Designing a minibinder for a thioesterase from Betaproteobacteria

Target thioesterase: MTERRKLVRTDRMRMRWGEMDALGHMNNVSYLRYFEEVRIAWFGTLPIEYRIGSEGPILGTITCKYLKPAVYPVELEITSYIGNPGHSSFSMWHELYNAKDHNERFAEAEAKLVWIDIGAGRSRPMPDWMRETIQG

Starting binder, 65 residues: HEMDEPEREFFEAMEEYRKIARELGITSPEEVKEALEKFLRFLLYQPGGSPEIIRAFLESFKRSH

The predicted pose of the binder on its target:
């Protein structure tokens, strides 16, 4: 394993009835909404502000593997990791489990993020504190 | 060539963004600033670097402004 993943969040929530689609399991869009929610919550812990004159990450791409259907009712757990720092980029991973049985994995995702200068609309090198957050 | 794939994709998306913004007449300093900030906030939540998504975003911005 040449890639290190640093755990930064664990979140628990209950699946809602309305997230089931006509096929009787969680809609694929709902998985991504859960990952988005925990990702944004983690960004909220960073000393960044999204406005002109500031810098911060944006989402480049996200891929999701749907491993096993989640069916209501279920308690969910999401673990989120960061790693793979580049010059202006890093990765974030999310894994979604049954909170009562971590061998039951429903989905996982990999997000690629880019550090940008908000006012210029250009990538920029991650500041030292961010690089330390990923590596430390 | 030190730009990795995510950085390159963002650079290319922003080139397309600027092209479409000019095409749609988003040129005043205030519009340019507001549209850019809103687009980058959109990218915080969603991948959006395709020309089709960028155009849809900017057309929506222009309609509301």
């Amino acid at each position: 394993m040449t890639e290190r993943r640093k755990l930064v969040r664990t979140d628990r929530m209950r699946m809602r009835w309305g997230e089931m689609d006509a096929l009787g399991h969680m809609n694929n869009v709902s998985y991504l909404r859960y990952f988005e929610e925990v990702r944004i919550a983690w960004f909220g812990t960073l000393p960044i502000e999204y406005r002109i004159g500031s810098e911060g990450p944006i989402l480049g791409t996200i891929t999701c593997k749907y491993l096993k259907p989640a069916v209501y009712p279920v308690e969910l757990e999401i673990t989120s990791y960061i790693g793979n720092p580049g010059h202006s980029s890093f990765s974030m991973w999310h894994e979604l489990y049954n909170a009562k049985d971590h061998n039951e994995r429903f989905a996982e995702a990999e997000a690629k993020l880019v550090w940008i200068d908000i006012g210029a609309g250009r990538s920029r090198p991650m500041p030292d504190w961010m690089r330390e957050t990923i590596q430390g | 060539h030190e730009m990795d794939e995510p950085e390159r994709e963002f650079f290319e998306a922003m080139e397309e963004y600027r092209k479409i913004a000019r095409e749609l007449g988003i040129t005043s300093p205030e519009e340019v600033k507001e549209a850019l900030e809103k687009f980058l906030r959109f990218l915080l939540y969603q991948p959006g670097g395709s020309p089709e998504i960028i155009r849809a975003f900017l057309e929506s911005f222009k309609r509301s402004h």

The site on the target centers on strands carrying Ile58, Leu59, Val114 and Ile116. Around them lie a helix bearing Glu36, Ile40 and Phe43, a loop from Tyr50 to Ile52, and the stretches from His87 to Ser89 and Ile118 to Ser123. The binder meets this surface mainly with its first two helices.

All structures and binding changes here come from a computer model's predictions, not from measurement.

What happens when the binder takes Asp4His, Glu7Lys, Arg18Glu and Leu44Pro together? The first three positions hydrogen-bond to target Ser89, Ser123 and the Ala120 and Gly121 backbone, respectively, while Leu44 in helix 2 meets target Ile40, Phe43 and Tyr50. The result is a large predicted loss, with no reliable placement of the binder. Proline may disrupt the helix and the charge reversals may spoil hydrogen bonds, but their effects cannot be separated. The starting design remains the running best.

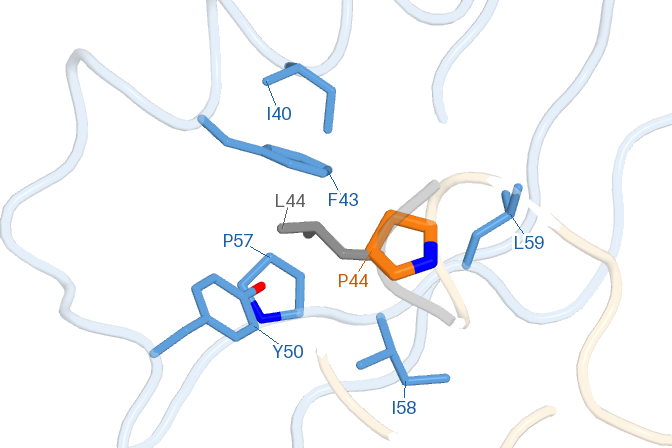
Leu44Pro is overlaid on the earlier pose, with the old side chain gray, the new one orange, and target residues including Ile40, Phe43 and Tyr50 blue. Dashes in these pictures mark polar contacts in a single prediction; the text counts only contacts that most of the models share.

How does Leu44Ala fare alone, shortening the side chain that meets target Ile40, Phe43 and Tyr50? It is predicted to boost binding and becomes the running best. Alanine keeps only the Tyr50 contact, while binder Glu37 gains a hydrogen bond to the backbone of target Ile52. A smaller residue may let helix 2 settle more comfortably.

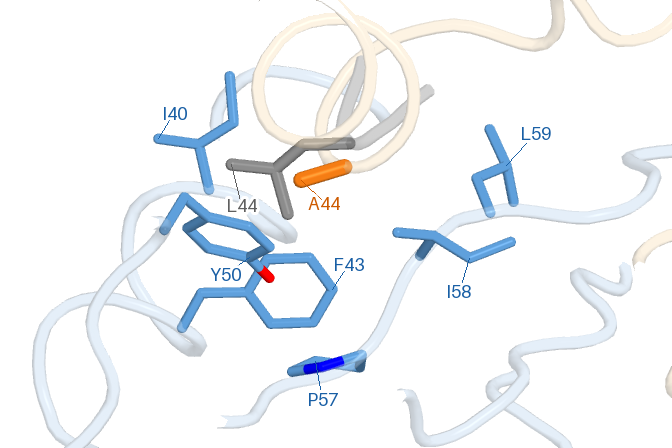
Leu44Ala is shown with target Ile40, Phe43 and Tyr50.

What about Tyr45Arg in helix 2, where tyrosine touches target Ile40 and makes a backbone hydrogen bond to target Arg39? This swap is expected to help and is carried forward. Arginine preserves both interactions and adds a salt bridge with target Glu36, the likely source of the gain.

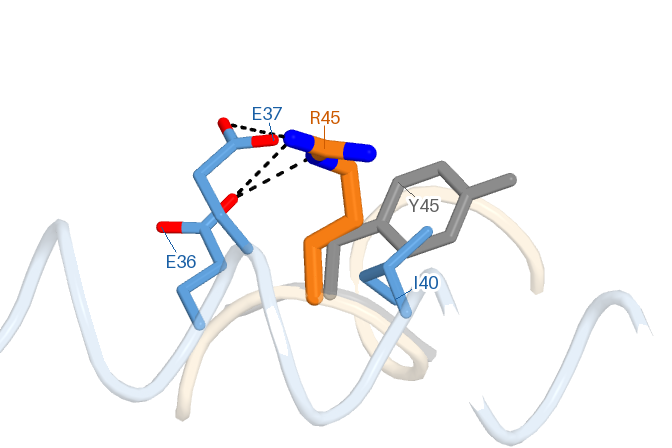
Tyr45Arg appears beside target Glu36 and Ile40.

What follows from combining Pro6Ala, Glu9Asn, Arg41Lys and Ala56Lys? In helix 1, Pro6 rests against target Ser89 and Lys112, and Glu9 grazes target Thr61. Arg41 in helix 2 contacts target Tyr50 and hydrogen-bonds to its backbone, while Ala56 in helix 3 has no lasting contact. The variant is computed to be favorable, and all four swaps join the running best. Ala6 meets target Gly60 and Lys112, Asn9 stays peripheral, Lys41 touches Tyr50 without the hydrogen bond, and Lys56 remains unengaged. Binder Glu37 now reaches Tyr50 too, but no single swap can be credited.

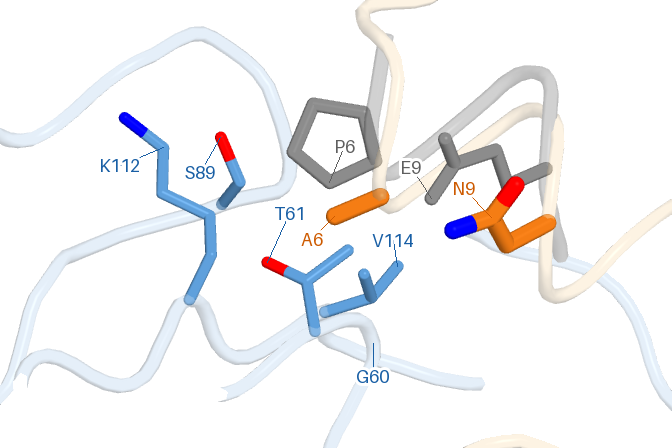
Pro6Ala and Glu9Asn are shown with target Gly60, Thr61, Ser89 and Lys112.

How do Met14Asp, Leu36Ala, Lys41Glu and Arg45Lys work together? The existing residues touch target Gly121, Gly119, Tyr50, and Glu36 and Ile40, respectively. The set is predicted to diminish binding sharply, and no dependable bound arrangement emerges. Losing nonpolar cover over the target glycines could contribute, though the cause is unresolved.

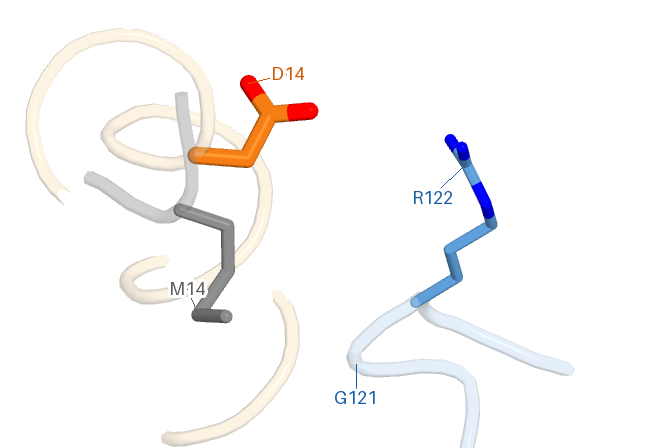
Met14Asp is overlaid on the earlier pose near target Gly121 and Arg122.

What does Ala6Val do, where alanine lies against target Gly60 and Lys112? Predicted binding is about the same, so alanine stays. Valine also reaches target Val114, suggesting that there is room for a little more bulk but little reward for it.

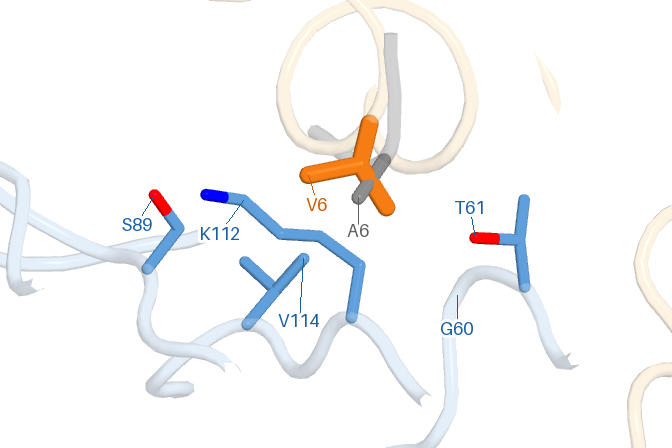
Ala6Val appears with target Gly60, Lys112 and Val114.

What comes of Arg45Leu, replacing the side chain that pairs with target Glu36 and leans on target Ile40? It is expected to hurt, and arginine is retained. Leucine keeps the Ile40 contact but loses the salt bridge and the backbone hydrogen bond to target Arg39. Arginine's advantage over both tyrosine and leucine suggests that positive charge matters here.

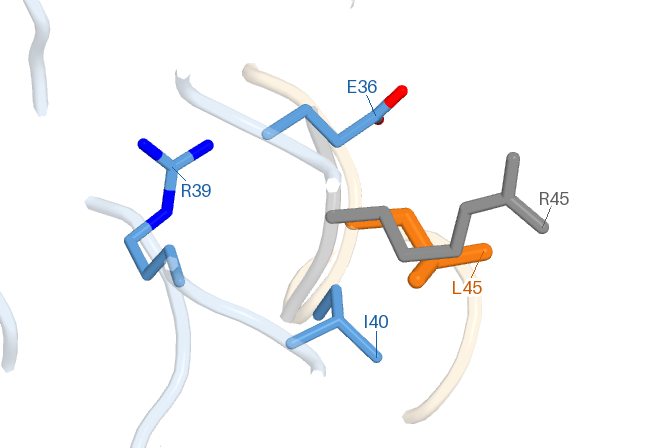
Arg45Leu is shown beside target Glu36, Arg39 and Ile40.

How does the binder respond to Phe11Ala in helix 1, whose ring brushes target Arg122? The swap is computed to be roughly neutral and is not kept. Alanine makes no persistent target contact, so the ring probably adds little to the interface.

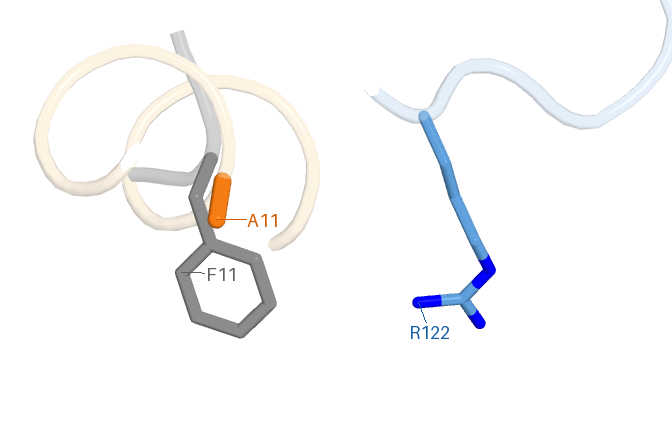
Phe11Ala appears near target Arg122.

What about Glu7Tyr in helix 1, where glutamate touches target Val114 and hydrogen-bonds to target Ser123? This is a predicted loss. Tyrosine forms new hydrogen bonds with target Ser88 and Ser89, but the Ser123 bond disappears, as does the one from binder Asp4 to Ser89. The new bonds apparently do not repay the old ones.

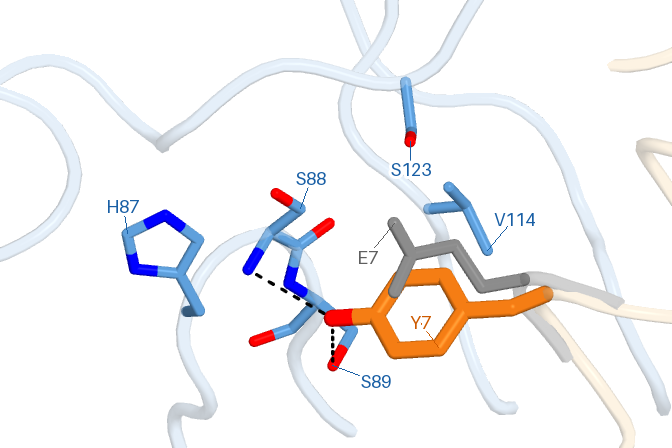
Glu7Tyr is shown with target Ser88, Ser89, Val114 and Ser123.

What is the effect of Leu36Trp, Leu43Trp, Ala44Leu and Gly48Trp? In helix 2, Leu36 touches target Gly119, Leu43 meets target Ile58 and pairs backbones with target Leu59, and Ala44 touches target Tyr50. Gly48, in a loop, has no regular partner. The variant is computed to be strongly unfavorable. Trp36 and Trp43 hydrogen-bond to the target backbone at Ile118 and Leu59, Leu44 reaches target Phe43, and Trp48 finds no partner. Binder Glu37 loses contact with target Tyr50 and Arg51, so the combined bulk may shift helix 2.

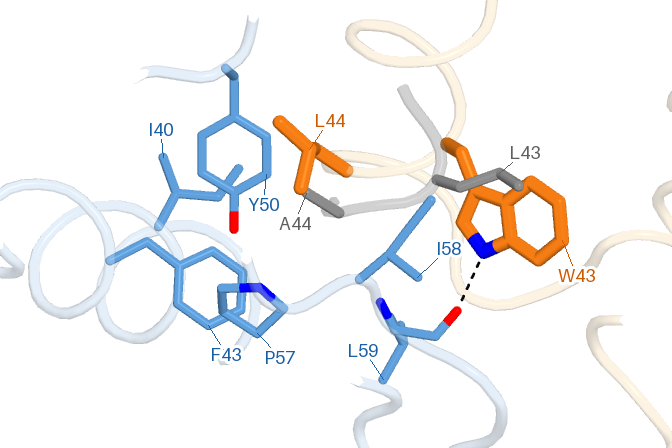
Ala44Leu and Leu43Trp appear with target Phe43, Tyr50, Ile58 and Leu59.

How does Glu7Arg fare, reversing the charge beside target Val114 and Ser123? It is expected to hurt greatly. Arginine still touches Val114, and binder Glu2 gains a salt bridge with target Lys112 while nearing the like-charged target Glu110. As with tyrosine, the Ser123 bond and binder Asp4's bond to target Ser89 vanish, which suggests these links are valuable.

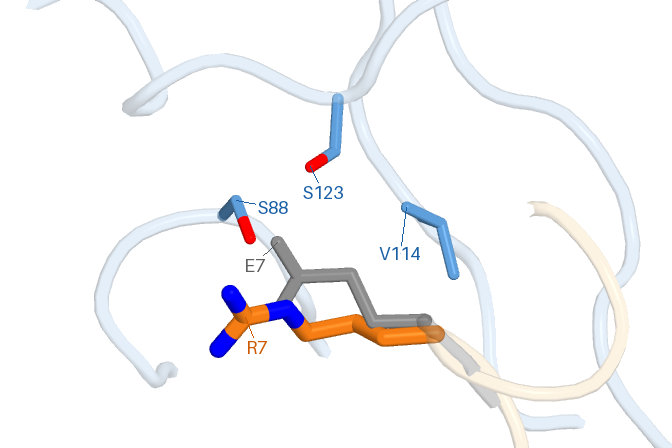
Glu7Arg is shown with target Ser88, Val114 and Ser123.

What happens with Asn9Thr, Phe10Trp, Lys41Val and Ala44Tyr? Asn9 skims target Gly60 and Thr61, Phe10 in helix 1 nestles among target Ile58, Ile116, Gly121 and Arg122, and the other two touch target Tyr50. A large predicted loss follows, leaving the binder's position uncertain. Crowding by the larger rings is plausible, but neither is tested alone.

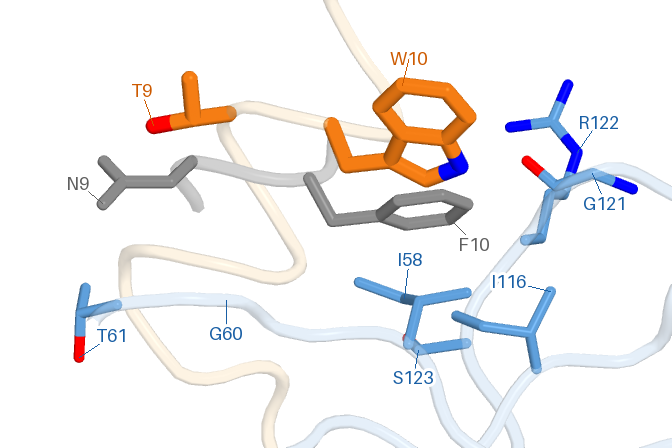
Phe10Trp and Asn9Thr are overlaid on the earlier pose near target Ile58, Thr61, Ile116 and Arg122.

What does Leu36Gln do, putting a polar group where leucine meets target Gly119? Little change in binding is predicted, and leucine stays. Glutamine hydrogen-bonds to the backbone of target Ile118 and Gly119, perhaps an even trade for the nonpolar contact.

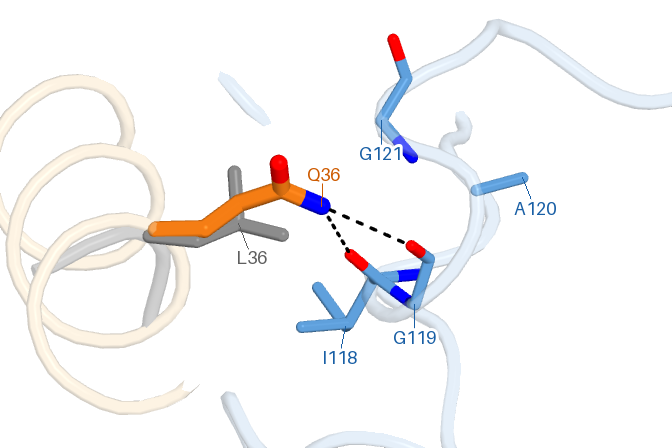
Leu36Gln appears beside target Ile118 and Gly119.

And Met14Thr in helix 1, where methionine lies over target Gly121? It is predicted to diminish binding greatly. Threonine hardly reaches Gly121, and binder Arg18 loses its hydrogen bond to that residue's backbone. Glycine leaves the backbone exposed, and a long, flexible side chain probably covers it better than a short, branched one.

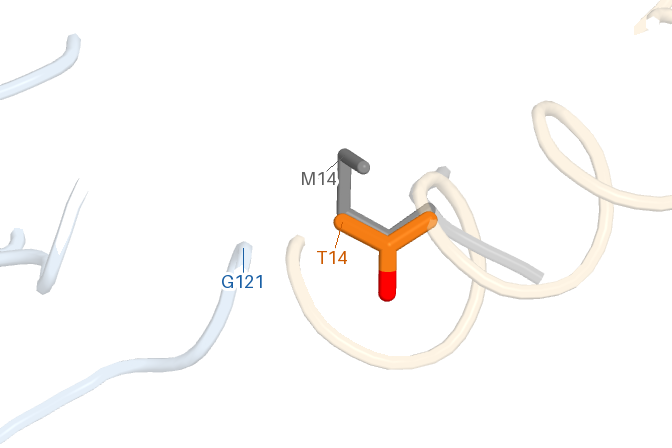
Met14Thr is shown with target Gly121.

What results from Glu37Tyr in helix 2, where glutamate lies along target Tyr50, Arg51 and Ile52 and hydrogen-bonds to the Ile52 backbone? The swap is computed to be highly unfavorable. Tyrosine still touches Arg51 and Ile52, but its hydrogen bond goes to the Tyr50 backbone. The Ile52 bond, and possibly negative charge near Arg51, may suit this loop better.

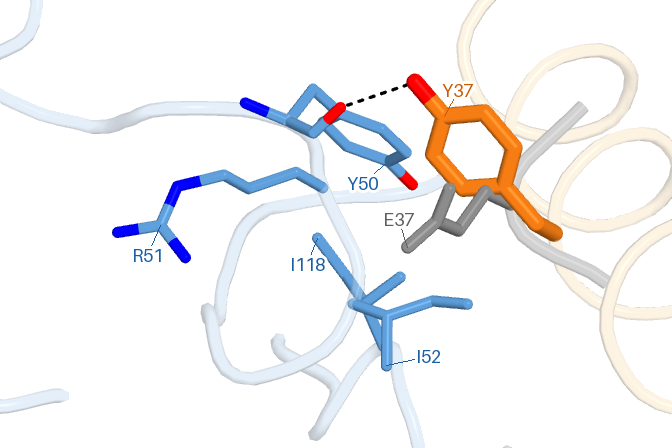
Glu37Tyr appears with target Tyr50, Arg51 and Ile52.

How do Ala6Gln, Lys33Met, Leu40Ala and Lys41His fare together? Ala6 sits against target Gly60 and Lys112, while the helix 2 residues touch target Ile52, Ile118 and Tyr50, respectively. They are expected to hurt severely, and the model cannot place the binder with confidence. Crowding at binder position 6 or lost packing at position 40 might contribute, but there are no contacts to settle it.

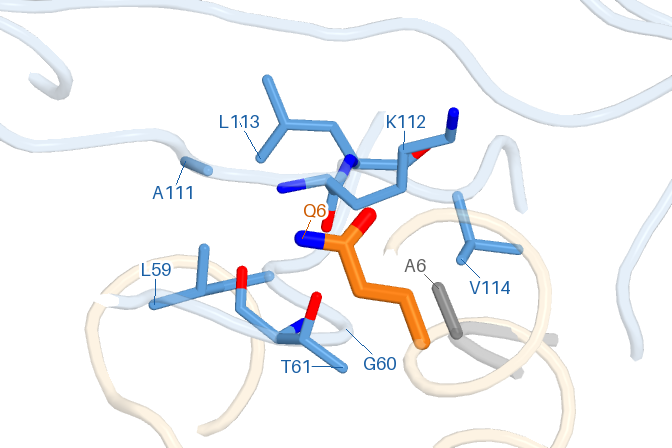
Ala6Gln is overlaid on the earlier pose near target Gly60, Lys112 and Val114.

The overall best design carries Pro6Ala, Glu9Asn, Arg41Lys, Leu44Ala, Tyr45Arg and Ala56Lys. It shows a large predicted gain over the start, with a confidently modelled interface.

Final binder: HEMDEAERNFFEAMEEYRKIARELGITSPEEVKEALEKFLKFLARQPGGSPEIIRKFLESFKRSH

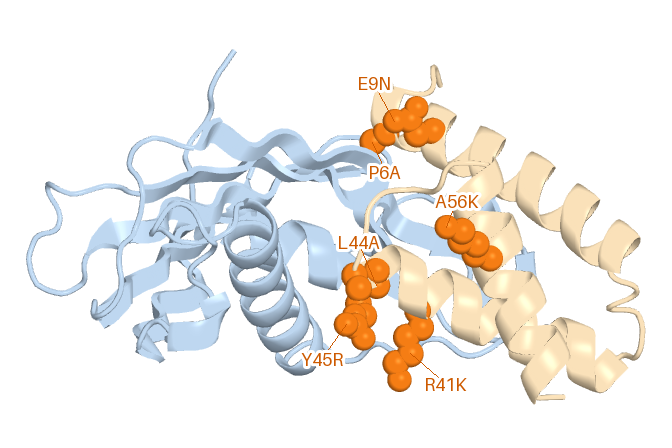
The whole final complex is shown with the target pale blue, the binder pale orange, and side chains that differ from the start as orange spheres.

On binder helix 1, the predictions favor glutamate at position 7 to bond with target Ser123 and a long methionine at 14 over target Gly121. Binder Phe10 covers target Ile58 and Ile116, and binder Asp4 and Arg18 supply hydrogen bonds, though none of these three is varied alone.

On helix 2, they favor glutamate at 37 against the target's Tyr50 to Ile52 loop, a small alanine at 44, and arginine at 45 opposite target Glu36. The best design also retains nonpolar Leu40 and Leu43, the latter pairing backbones with target Leu59. Binder positions 6, 11 and 36 tolerate valine, alanine and glutamine, respectively. The predictions argue against tyrosine or arginine at 7, tyrosine at 37, a short residue at 14, an uncharged one at 45, and several bulky additions at once around helix 2, even when these bring new contacts.